# Changing a nanobody against a Cupriavidus DUF1311 protein

The target, a DUF1311 domain-containing protein from Cupriavidus: MIVKHAAALAVLAGACQFANAADCMEQAVTTVQMQSCAQETFDAANAEYAQQYRKLTKVLNARERQQLNASQKSFLEYQRRACELETGRTSGGSIAGVAVQLCQARLTQWRTAELKRLTDCQEGDVSCRRP

The starting nanobody (VHH), numbered sequentially along its chain: QVQLQESGGGLVQAGGSLRLSCAASGSVSSIYMMDWDRQAPGKQRELVATIFNSGSTTYADSVKGRFTISRDNAKNTVYLQMNSLKPEDTAVYYCNALGELNEGLFEEYWGQGTQVTVSS

Folding the sequences together gives this model.
Amino acid sequence: MIVKHAAALAVLAGACQFANAADCMEQAVTTVQMQSCAQETFDAANAEYAQQYRKLTKVLNARERQQLNASQKSFLEYQRRACELETGRTSGGSIAGVAVQLCQARLTQWRTAELKRLTDCQEGDVSCRRP
Amino acid sequence: QVQLQESGGGLVQAGGSLRLSCAASGSVSSIYMMDWDRQAPGKQRELVATIFNSGSTTYADSVKGRFTISRDNAKNTVYLQMNSLKPEDTAVYYCNALGELNEGLFEEYWGQGTQVTVSS
């Protein structure tokens, strides 16, 4: 009983700990495992995003933080609509399916890279204007 | 809305200790991470320590081993224990937070600052 539960938990945890979204999904064999993997993939992407967002706020002035906030609201609306188009599902009012969560995670990772570029702007770079 | 109030700053001799406190009030359940920054005269603001809602912590290299960030969830308060203080640690220390209102929708909160002065 203990060995059975520990082995199953270790396999799931190990697969998700060592793998990106594709590897986790490749090892998932049940619907519950696929849903769990999609949620973990999104949660990991969102955690990286939150950290990058915070790093960026530390190098922006007050006006630029307001601009970041406004752009963030636009990104979230874009993400919702883009993932509805990609998967053929409406995200409102229900738990997002596996495909919707993976789409959201991918766009979150893209946004995180964009925020990292803005954070790493060198002063005087005309392609990336940071005060 | 979240409000942050720092306290515990003051004057201390080199080698001494201080404990800073940051009390959070308002919509505290939305807080995802809290951190301490500092700004010395004529210098840029520097991240000192971060604590996440998970309990994970990170530190700037300049303070590792001397400073400890911790949290008391019952009091919604974050602490910065500063030991083996040096004159170089003299700065205004700011408590800051990032809240998550919805998945991916963040809001930043900024403290007013508390002065720490380390005399030689």

The site was a helical surface where the target's Ala50 and Tyr53 lay beside the positively charged Arg54 and Lys58. The binder's Asp35 and Asp37 faced these charges, while its CDR3 loop reached across to the target's Asn46, Tyr49, Gln72 and Leu76.

All structures and outcomes here are model predictions, untested by experiment. Each round altered the reference, the best design so far, and its changes were carried forward only if they improved on it.

## Round 1: L98F and E108S

In the binder's CDR3, Leu98 rested against the target's Ala50, Tyr53 and Arg54, while Glu108 grazed Arg54, Thr57 and Arg65. The variant had lower predicted affinity than the reference.

Ser108 hydrogen-bonded to the target's Thr57, but Phe98 lost Ala50 and the binder shifted. Despite new hydrogen bonds elsewhere, its Glu100 and Glu103 let go of the target's Asn46 and Phe42. The ring may have been too bulky for leucine's place.

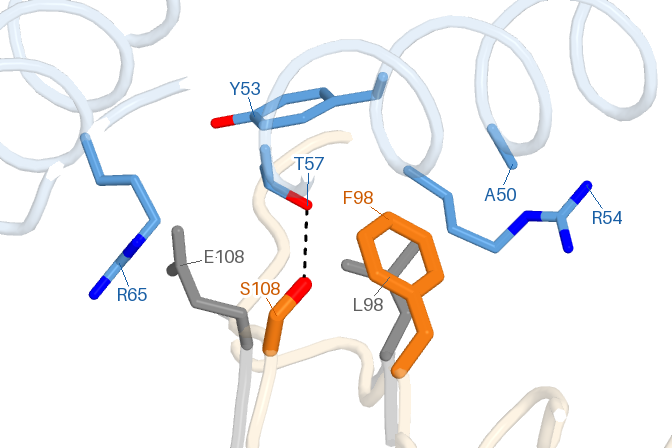
L98F and E108S (old side chains gray, new ones orange) with target Ala50, Tyr53, Arg54, Thr57 and Arg65 (blue). These views use one predicted model apiece and draw its polar contacts as dashes; the text follows the consensus of the predictions, so the two can differ.

## Round 2: V28T, M33L, G99L and E103P

The binder's Val28 and Gly99 had no lasting contacts, and Met33 in CDR1 lay against the target's Ala50 and Arg54. Glu103 touched the target's Phe42, close to the like charge of Asp43. With these changes, the complex was predicted to form more readily, and the variant became the reference.

Thr28 and Leu99 stayed clear of the target, Leu33 kept Arg54, and Pro103 brushed Leu76. The binder's Thr50 gained a hydrogen bond to Arg54, and its Phe106 reached Asn46. Proline may have relieved charge repulsion and stiffened the loop, though no change was tested alone.

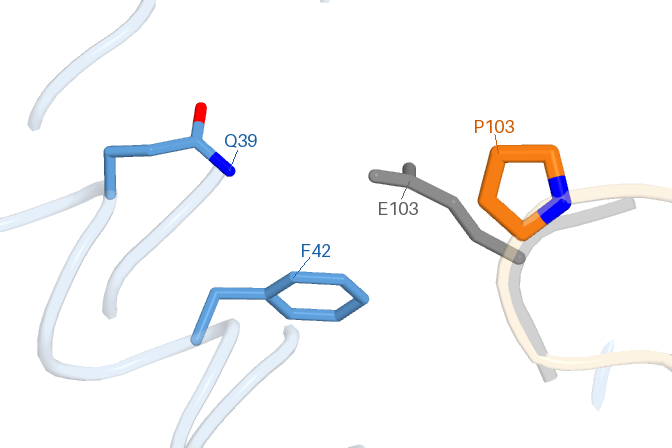
E103P with target Gln39 and Phe42.

## Round 3: S56K and E108D

The binder's Ser56 in CDR2 made no regular contact, and Glu108 now hydrogen-bonded to the target's Thr57. The computed verdict on binding was favorable, and both changes entered the reference.

Lys56 also stayed off the target. Asp108 sat against Thr57 and formed a salt bridge with Arg65. Aspartate is one carbon shorter than glutamate, which may have placed the same charge better.

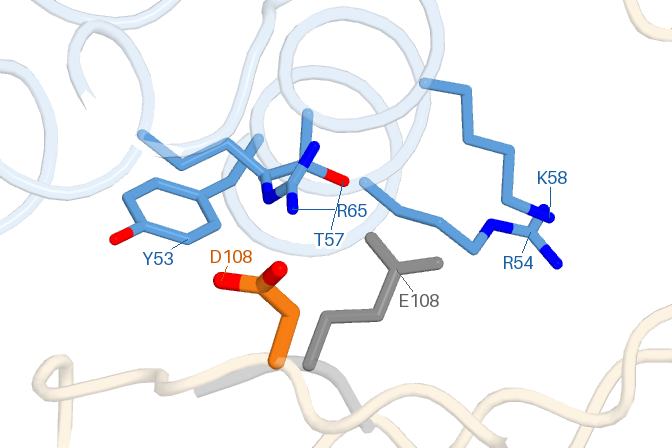
E108D with target Tyr53, Arg54, Thr57, Lys58 and Arg65.

## Round 4: D35L, T50I, E100S and L105T

The binder's Asp35 formed salt bridges with the target's Arg54 and Lys58, while Thr50 and Glu100 hydrogen-bonded to Arg54 and Asn46, respectively. Leu105 lay against the target's Gln72, Lys73 and Leu76. Adding these changes was expected to make binding much weaker.

No reliable complex emerged. Leucine and isoleucine cannot supply the polar groups that had held Arg54, one plausible cause among several.

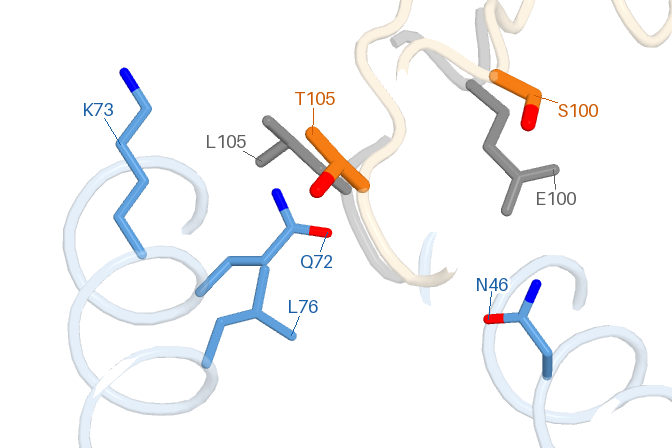
L105T and E100S, laid onto the reference pose, with target Asn46, Gln72, Lys73 and Leu76.

## Round 5: E100S and F106R

Alongside Glu100's bond to the target's Asn46, the binder's Phe106 nestled against Asn46, Tyr49, Ala50 and Tyr53, its backbone hydrogen-bonding to Tyr53 and Gln72. This variant's predicted affinity was far lower.

Its position on the target was uncertain. Arginine probably suited the largely nonpolar patch poorly, and serine may have been too short to reach Asn46.

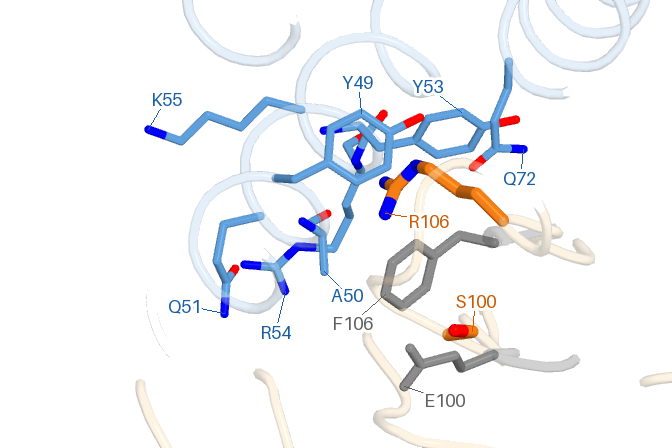
F106R and E100S, laid onto the reference pose, with target Tyr49, Ala50, Tyr53, Arg54 and Gln72.

## Round 6: G104L and D108Q

The binder's Gly104 skimmed the target's Asn46, Tyr49, Gln72 and Leu76, and Asp108 paired with Arg65. The altered complex was predicted to form far less readily.

Leu104 pressed against the target's Asn46, Tyr49, Leu76 and Thr108, and its backbone bonded to Gln72. Gln108 contacted Arg54 and Thr57 but could form no salt bridge. The binder's Glu100 and Phe106 both lost Asn46, and Phe106 lost its bond to Gln72. The added packing apparently did not repay these losses.

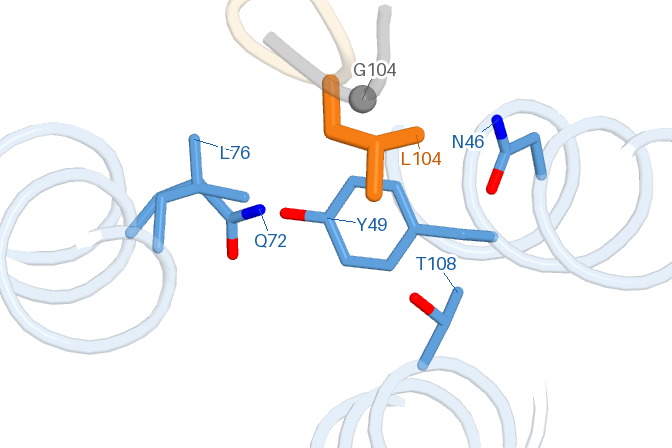
G104L with target Asn46, Tyr49, Gln72, Leu76 and Thr108.

## Round 7: L33Q and F52T

The binder's Leu33 leaned on the target's Arg54, and Phe52 in CDR2 on Gln51. The modelled verdict on binding was neutral, so the reference stayed.

Gln33 hydrogen-bonded to Gln51, from which Thr52 withdrew. The target's Arg54 gained packing from the binder's Leu98 but lost its bond to Thr50. These gains and losses may have cancelled.

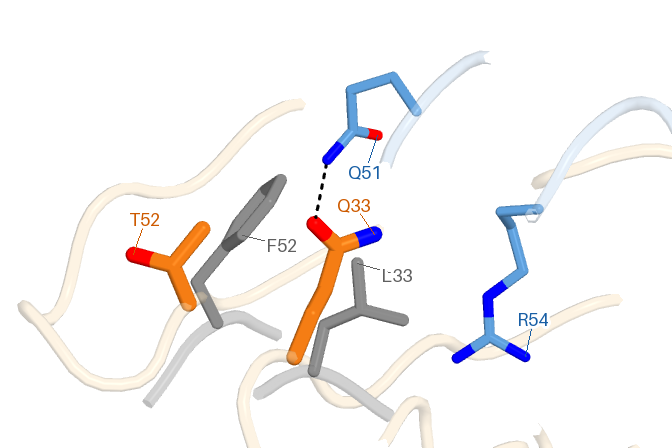
L33Q and F52T with target Gln51 and Arg54.

## Round 8: T50V and D108E

The binder's Thr50 and Asp108 engaged the target's Arg54 and Arg65, respectively. The pair of changes was expected to weaken binding greatly.

Valine resembles threonine without its hydroxyl, and Val50 lost hold of Arg54. Glu108 returned to hydrogen-bonding with Thr57, giving up the salt bridge. Releasing both arginines probably outweighed new contacts between the binder's Tyr32 and the target's Ala47.

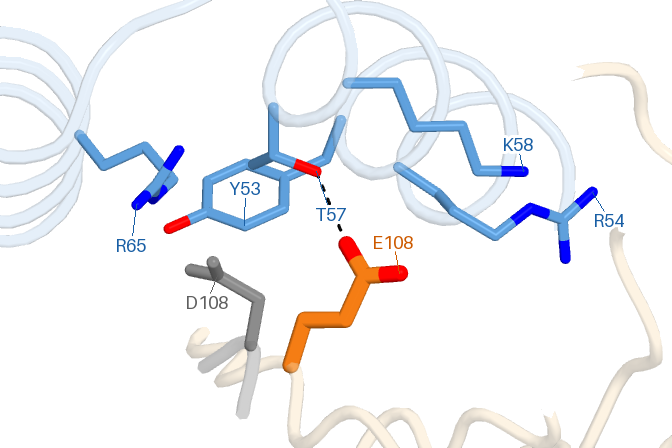
D108E with target Tyr53, Arg54, Thr57, Lys58 and Arg65.

## Round 9: L33F, D35W, G104I and L105I

The binder's Leu33 and Asp35 met the target's Arg54, while Gly104 and Leu105 lay near Gln72 and Leu76. Computed affinity fell far below that of the reference.

The variant could not be placed with confidence. Added bulk in both regions, or the loss of Asp35's charge, could have been responsible.

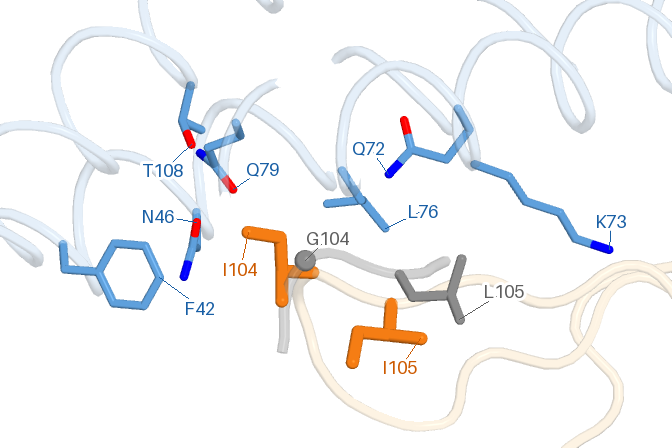
G104I and L105I with target Phe42, Asn46, Gln72, Lys73 and Leu76.

## Round 10: L98M and E107P

The binder's Leu98 covered the target's Ala50 and Tyr53, while Glu107 only brushed Asn69 and Lys73. The complex was predicted to form much less readily.

No dependable arrangement was found, which the old contacts alone do not explain. Methionine is a mild substitute for leucine, so proline may have distorted the backbone next to the binder's Phe106.

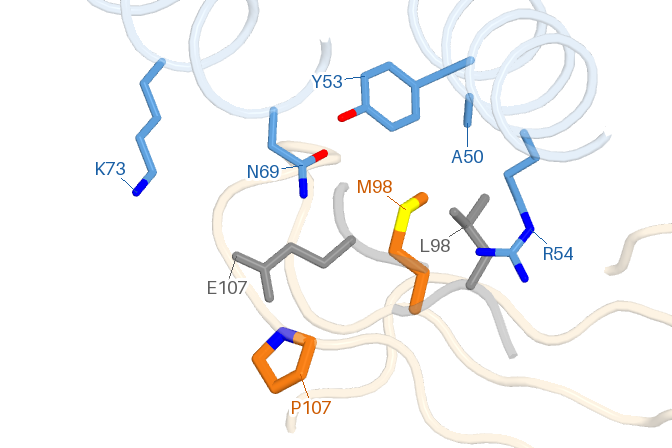
L98M and E107P with target Ala50, Tyr53, Arg54, Asn69 and Lys73.

## Round 11: L33Q, F52V, G104W and L105I

The binder's Leu33 and Phe52 touched the target's Arg54 and Gln51, and Gly104 and Leu105 adjoined its Leu76. The predicted verdict on binding was strongly unfavorable.

The binding geometry was left unresolved. Similar changes at 33 and 52 had been tolerated in round 7, so suspicion fell on the CDR3 pair.

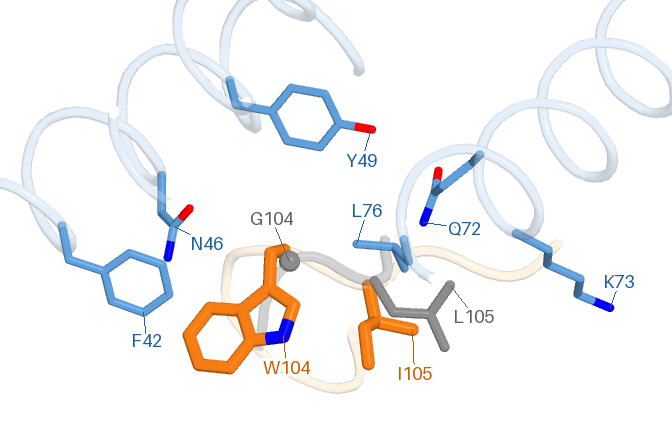
G104W and L105I with target Phe42, Asn46, Tyr49, Gln72, Lys73 and Leu76.

## Round 12: D35Y and F106M

The binder's Asp35 paired with the target's Arg54 and Lys58, and Phe106 sat against Tyr49 and Tyr53. These changes were expected to loosen binding greatly.

No trustworthy pose resulted. Tyrosine lacks aspartate's charge and methionine lacks phenylalanine's flat ring, and either loss could have mattered.

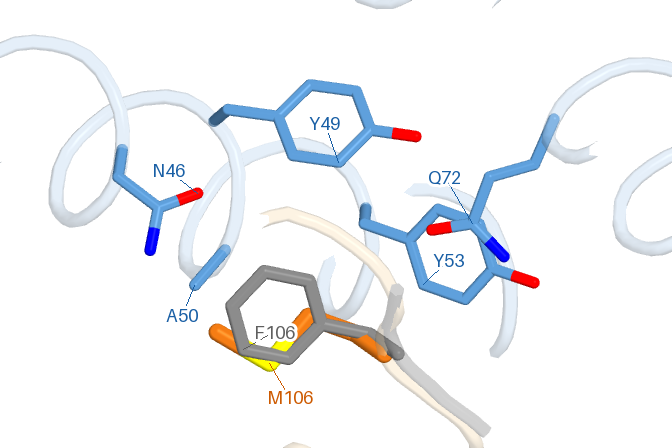
F106M, laid onto the reference pose, with target Asn46, Tyr49, Ala50, Tyr53 and Gln72.

## Round 13: D35L and L105N

The binder's Asp35 faced the target's basic pair, and Leu105 rested on Gln72, Lys73 and Leu76. Predicted affinity was much lower than the reference's.

The model gave no clear placement. A nonpolar group now stood opposite charges and a polar one opposite the target's Leu76, probably a mismatch in both places.

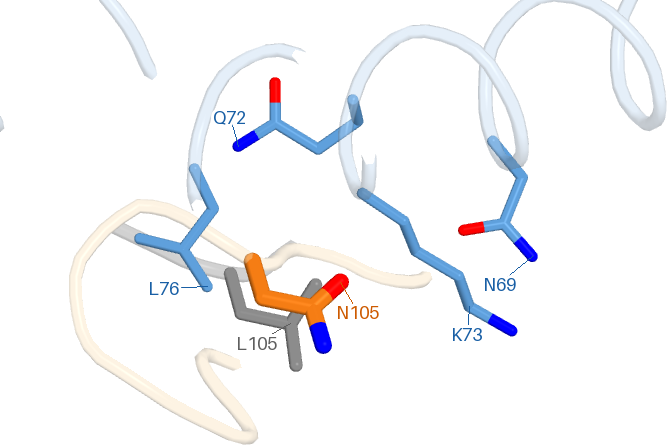
L105N with target Asn69, Gln72, Lys73 and Leu76.

## Round 14: D35W, L98D, E107T and D108N

The binder's Asp35 and Asp108 made salt bridges, Leu98 touched the target's Ala50 and Tyr53, and Glu107 grazed Asn69 and Lys73. Complex formation was predicted to be far less favorable.

The pose was unreliable. Charge had been removed opposite the target's Arg54, Lys58 and Arg65 and added at a nonpolar contact, both likely costs.

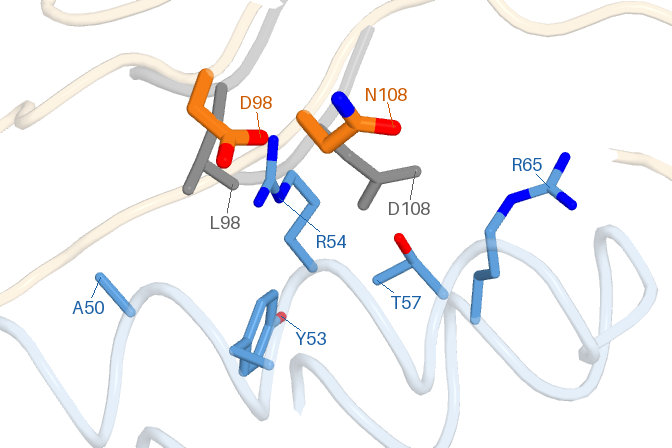
D108N and L98D, laid onto the reference pose, with target Ala50, Tyr53, Arg54, Thr57 and Arg65.

## Round 15: F52Y and L105I

The binder's Phe52 lay on the target's Gln51, and Leu105 spanned Gln72, Lys73 and Leu76. The computed verdict went heavily against binding.

Tyr52 only skimmed Gln51 and Arg54, and Ile105 kept just Leu76. Isoleucine branches closer to the backbone than leucine, so shape may have mattered as well as hydrophobicity, although tyrosine's share was not separated.

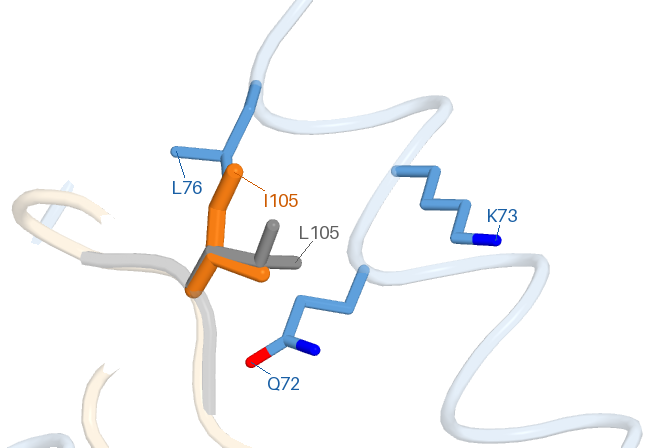
L105I with target Gln72, Lys73 and Leu76.

## Round 16: L33R and L98N

The binder's Leu33 contacted the target's Arg54, and Leu98 its Ala50 and Tyr53. Making these changes was expected to leave binding much weaker.

No convincing complex was obtained. Arg33 may have been repelled by Arg54, and asparagine probably replaced leucine's nonpolar packing poorly.

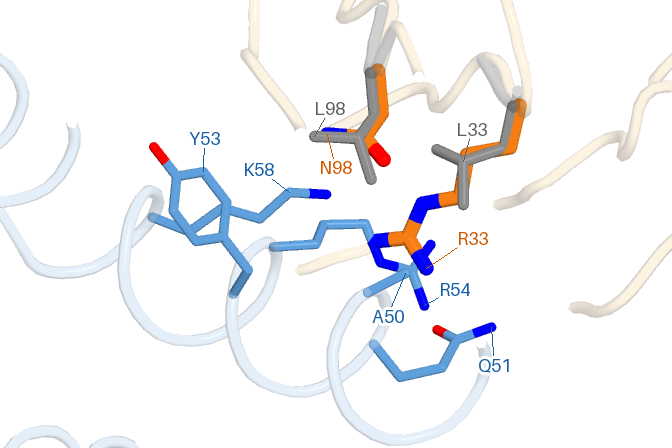
L33R and L98N, laid onto the reference pose, with target Ala50, Gln51, Tyr53, Arg54 and Lys58.

## Round 17: D35H, F52M, L98G and L105R

The binder's Asp35 held the target's Arg54 and Lys58, while Phe52, Leu98 and Leu105 rested on Gln51, Tyr53 and Leu76, respectively. The variant's modelled affinity was far lower.

Its orientation remained uncertain. Losing an acid, removing the side chain at 98 and placing a positive charge near the target's Lys73 could each have contributed.

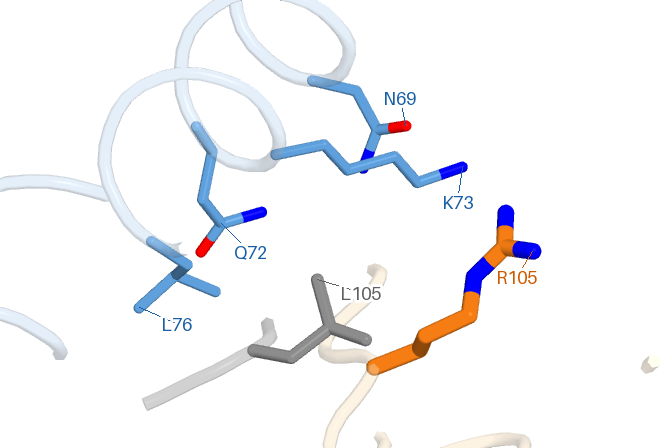
L105R, laid onto the reference pose, with target Asn69, Gln72, Lys73 and Leu76.

## Round 18: L98W and L105H

The binder's Leu98 met the target's Ala50 and Tyr53, and Leu105 its Gln72, Lys73 and Leu76. The complex was predicted to form less readily.

Trp98 reached Tyr53, Arg54 and Thr57 but left Ala50, as Phe98 had, and His105 retained only Leu76. The binder's Pro103 gained the target's Phe42, but its Asp37, Phe52 and Phe106 each lost packing. The large ring may have nudged the binder out of place.

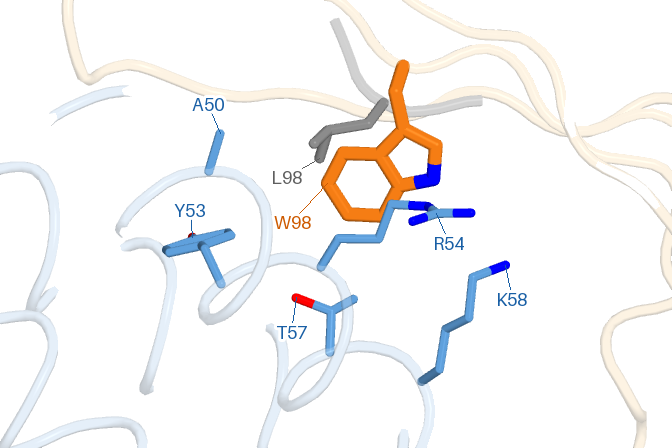
L98W with target Ala50, Tyr53, Arg54, Thr57 and Lys58.

## The final design

The best design came from round 3 and carried V28T, M33L, S56K, G99L, E103P and E108D. Its interface was modelled with confidence, and its predicted binding was far better than the starting nanobody's.

Final sequence: QVQLQESGGGLVQAGGSLRLSCAASGSTSSIYLMDWDRQAPGKQRELVATIFNSGKTTYADSVKGRFTISRDNAKNTVYLQMNSLKPEDTAVYYCNALLELNPGLFEDYWGQGTQVTVSS

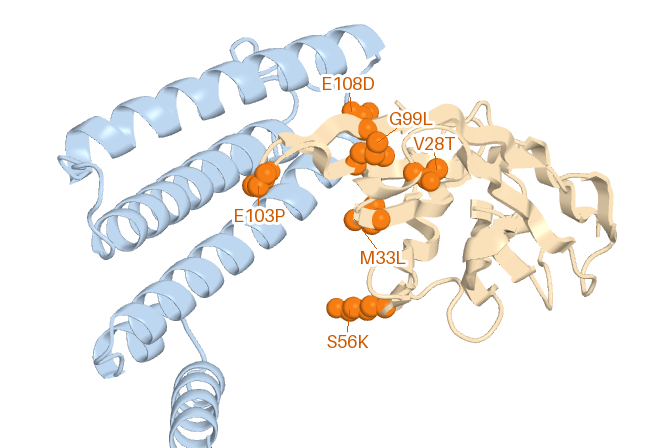
The final complex, with the target pale blue, the binder pale orange and side chains that differ from the start as orange spheres.

## What this target wants

The predictions favored acidic groups opposite the target's positive charges: the binder's Asp35 at Arg54 and Lys58, Asp37 at Lys58, and the short Asp108 at Arg65. The binder's Thr50 and Glu100 added hydrogen bonds to Arg54 and Asn46, and Trp110 lay against Lys58 and Arg65.

They also favored nonpolar side chains of particular shapes in CDR3: Leu98 on the target's Ala50 and Tyr53, the Phe106 ring against Tyr49 and Tyr53, and Leu105 across Gln72, Lys73 and Leu76. Binder positions 33 and 52 tolerated one polar pair of replacements.

Because changes always came in groups, these preferences remain inferences. The predictions argued against removing the salt-bridging aspartates, replacing Leu98, Leu105 or Phe106, enlarging Gly104, and keeping an acid at binder position 103 near the target's Asp43.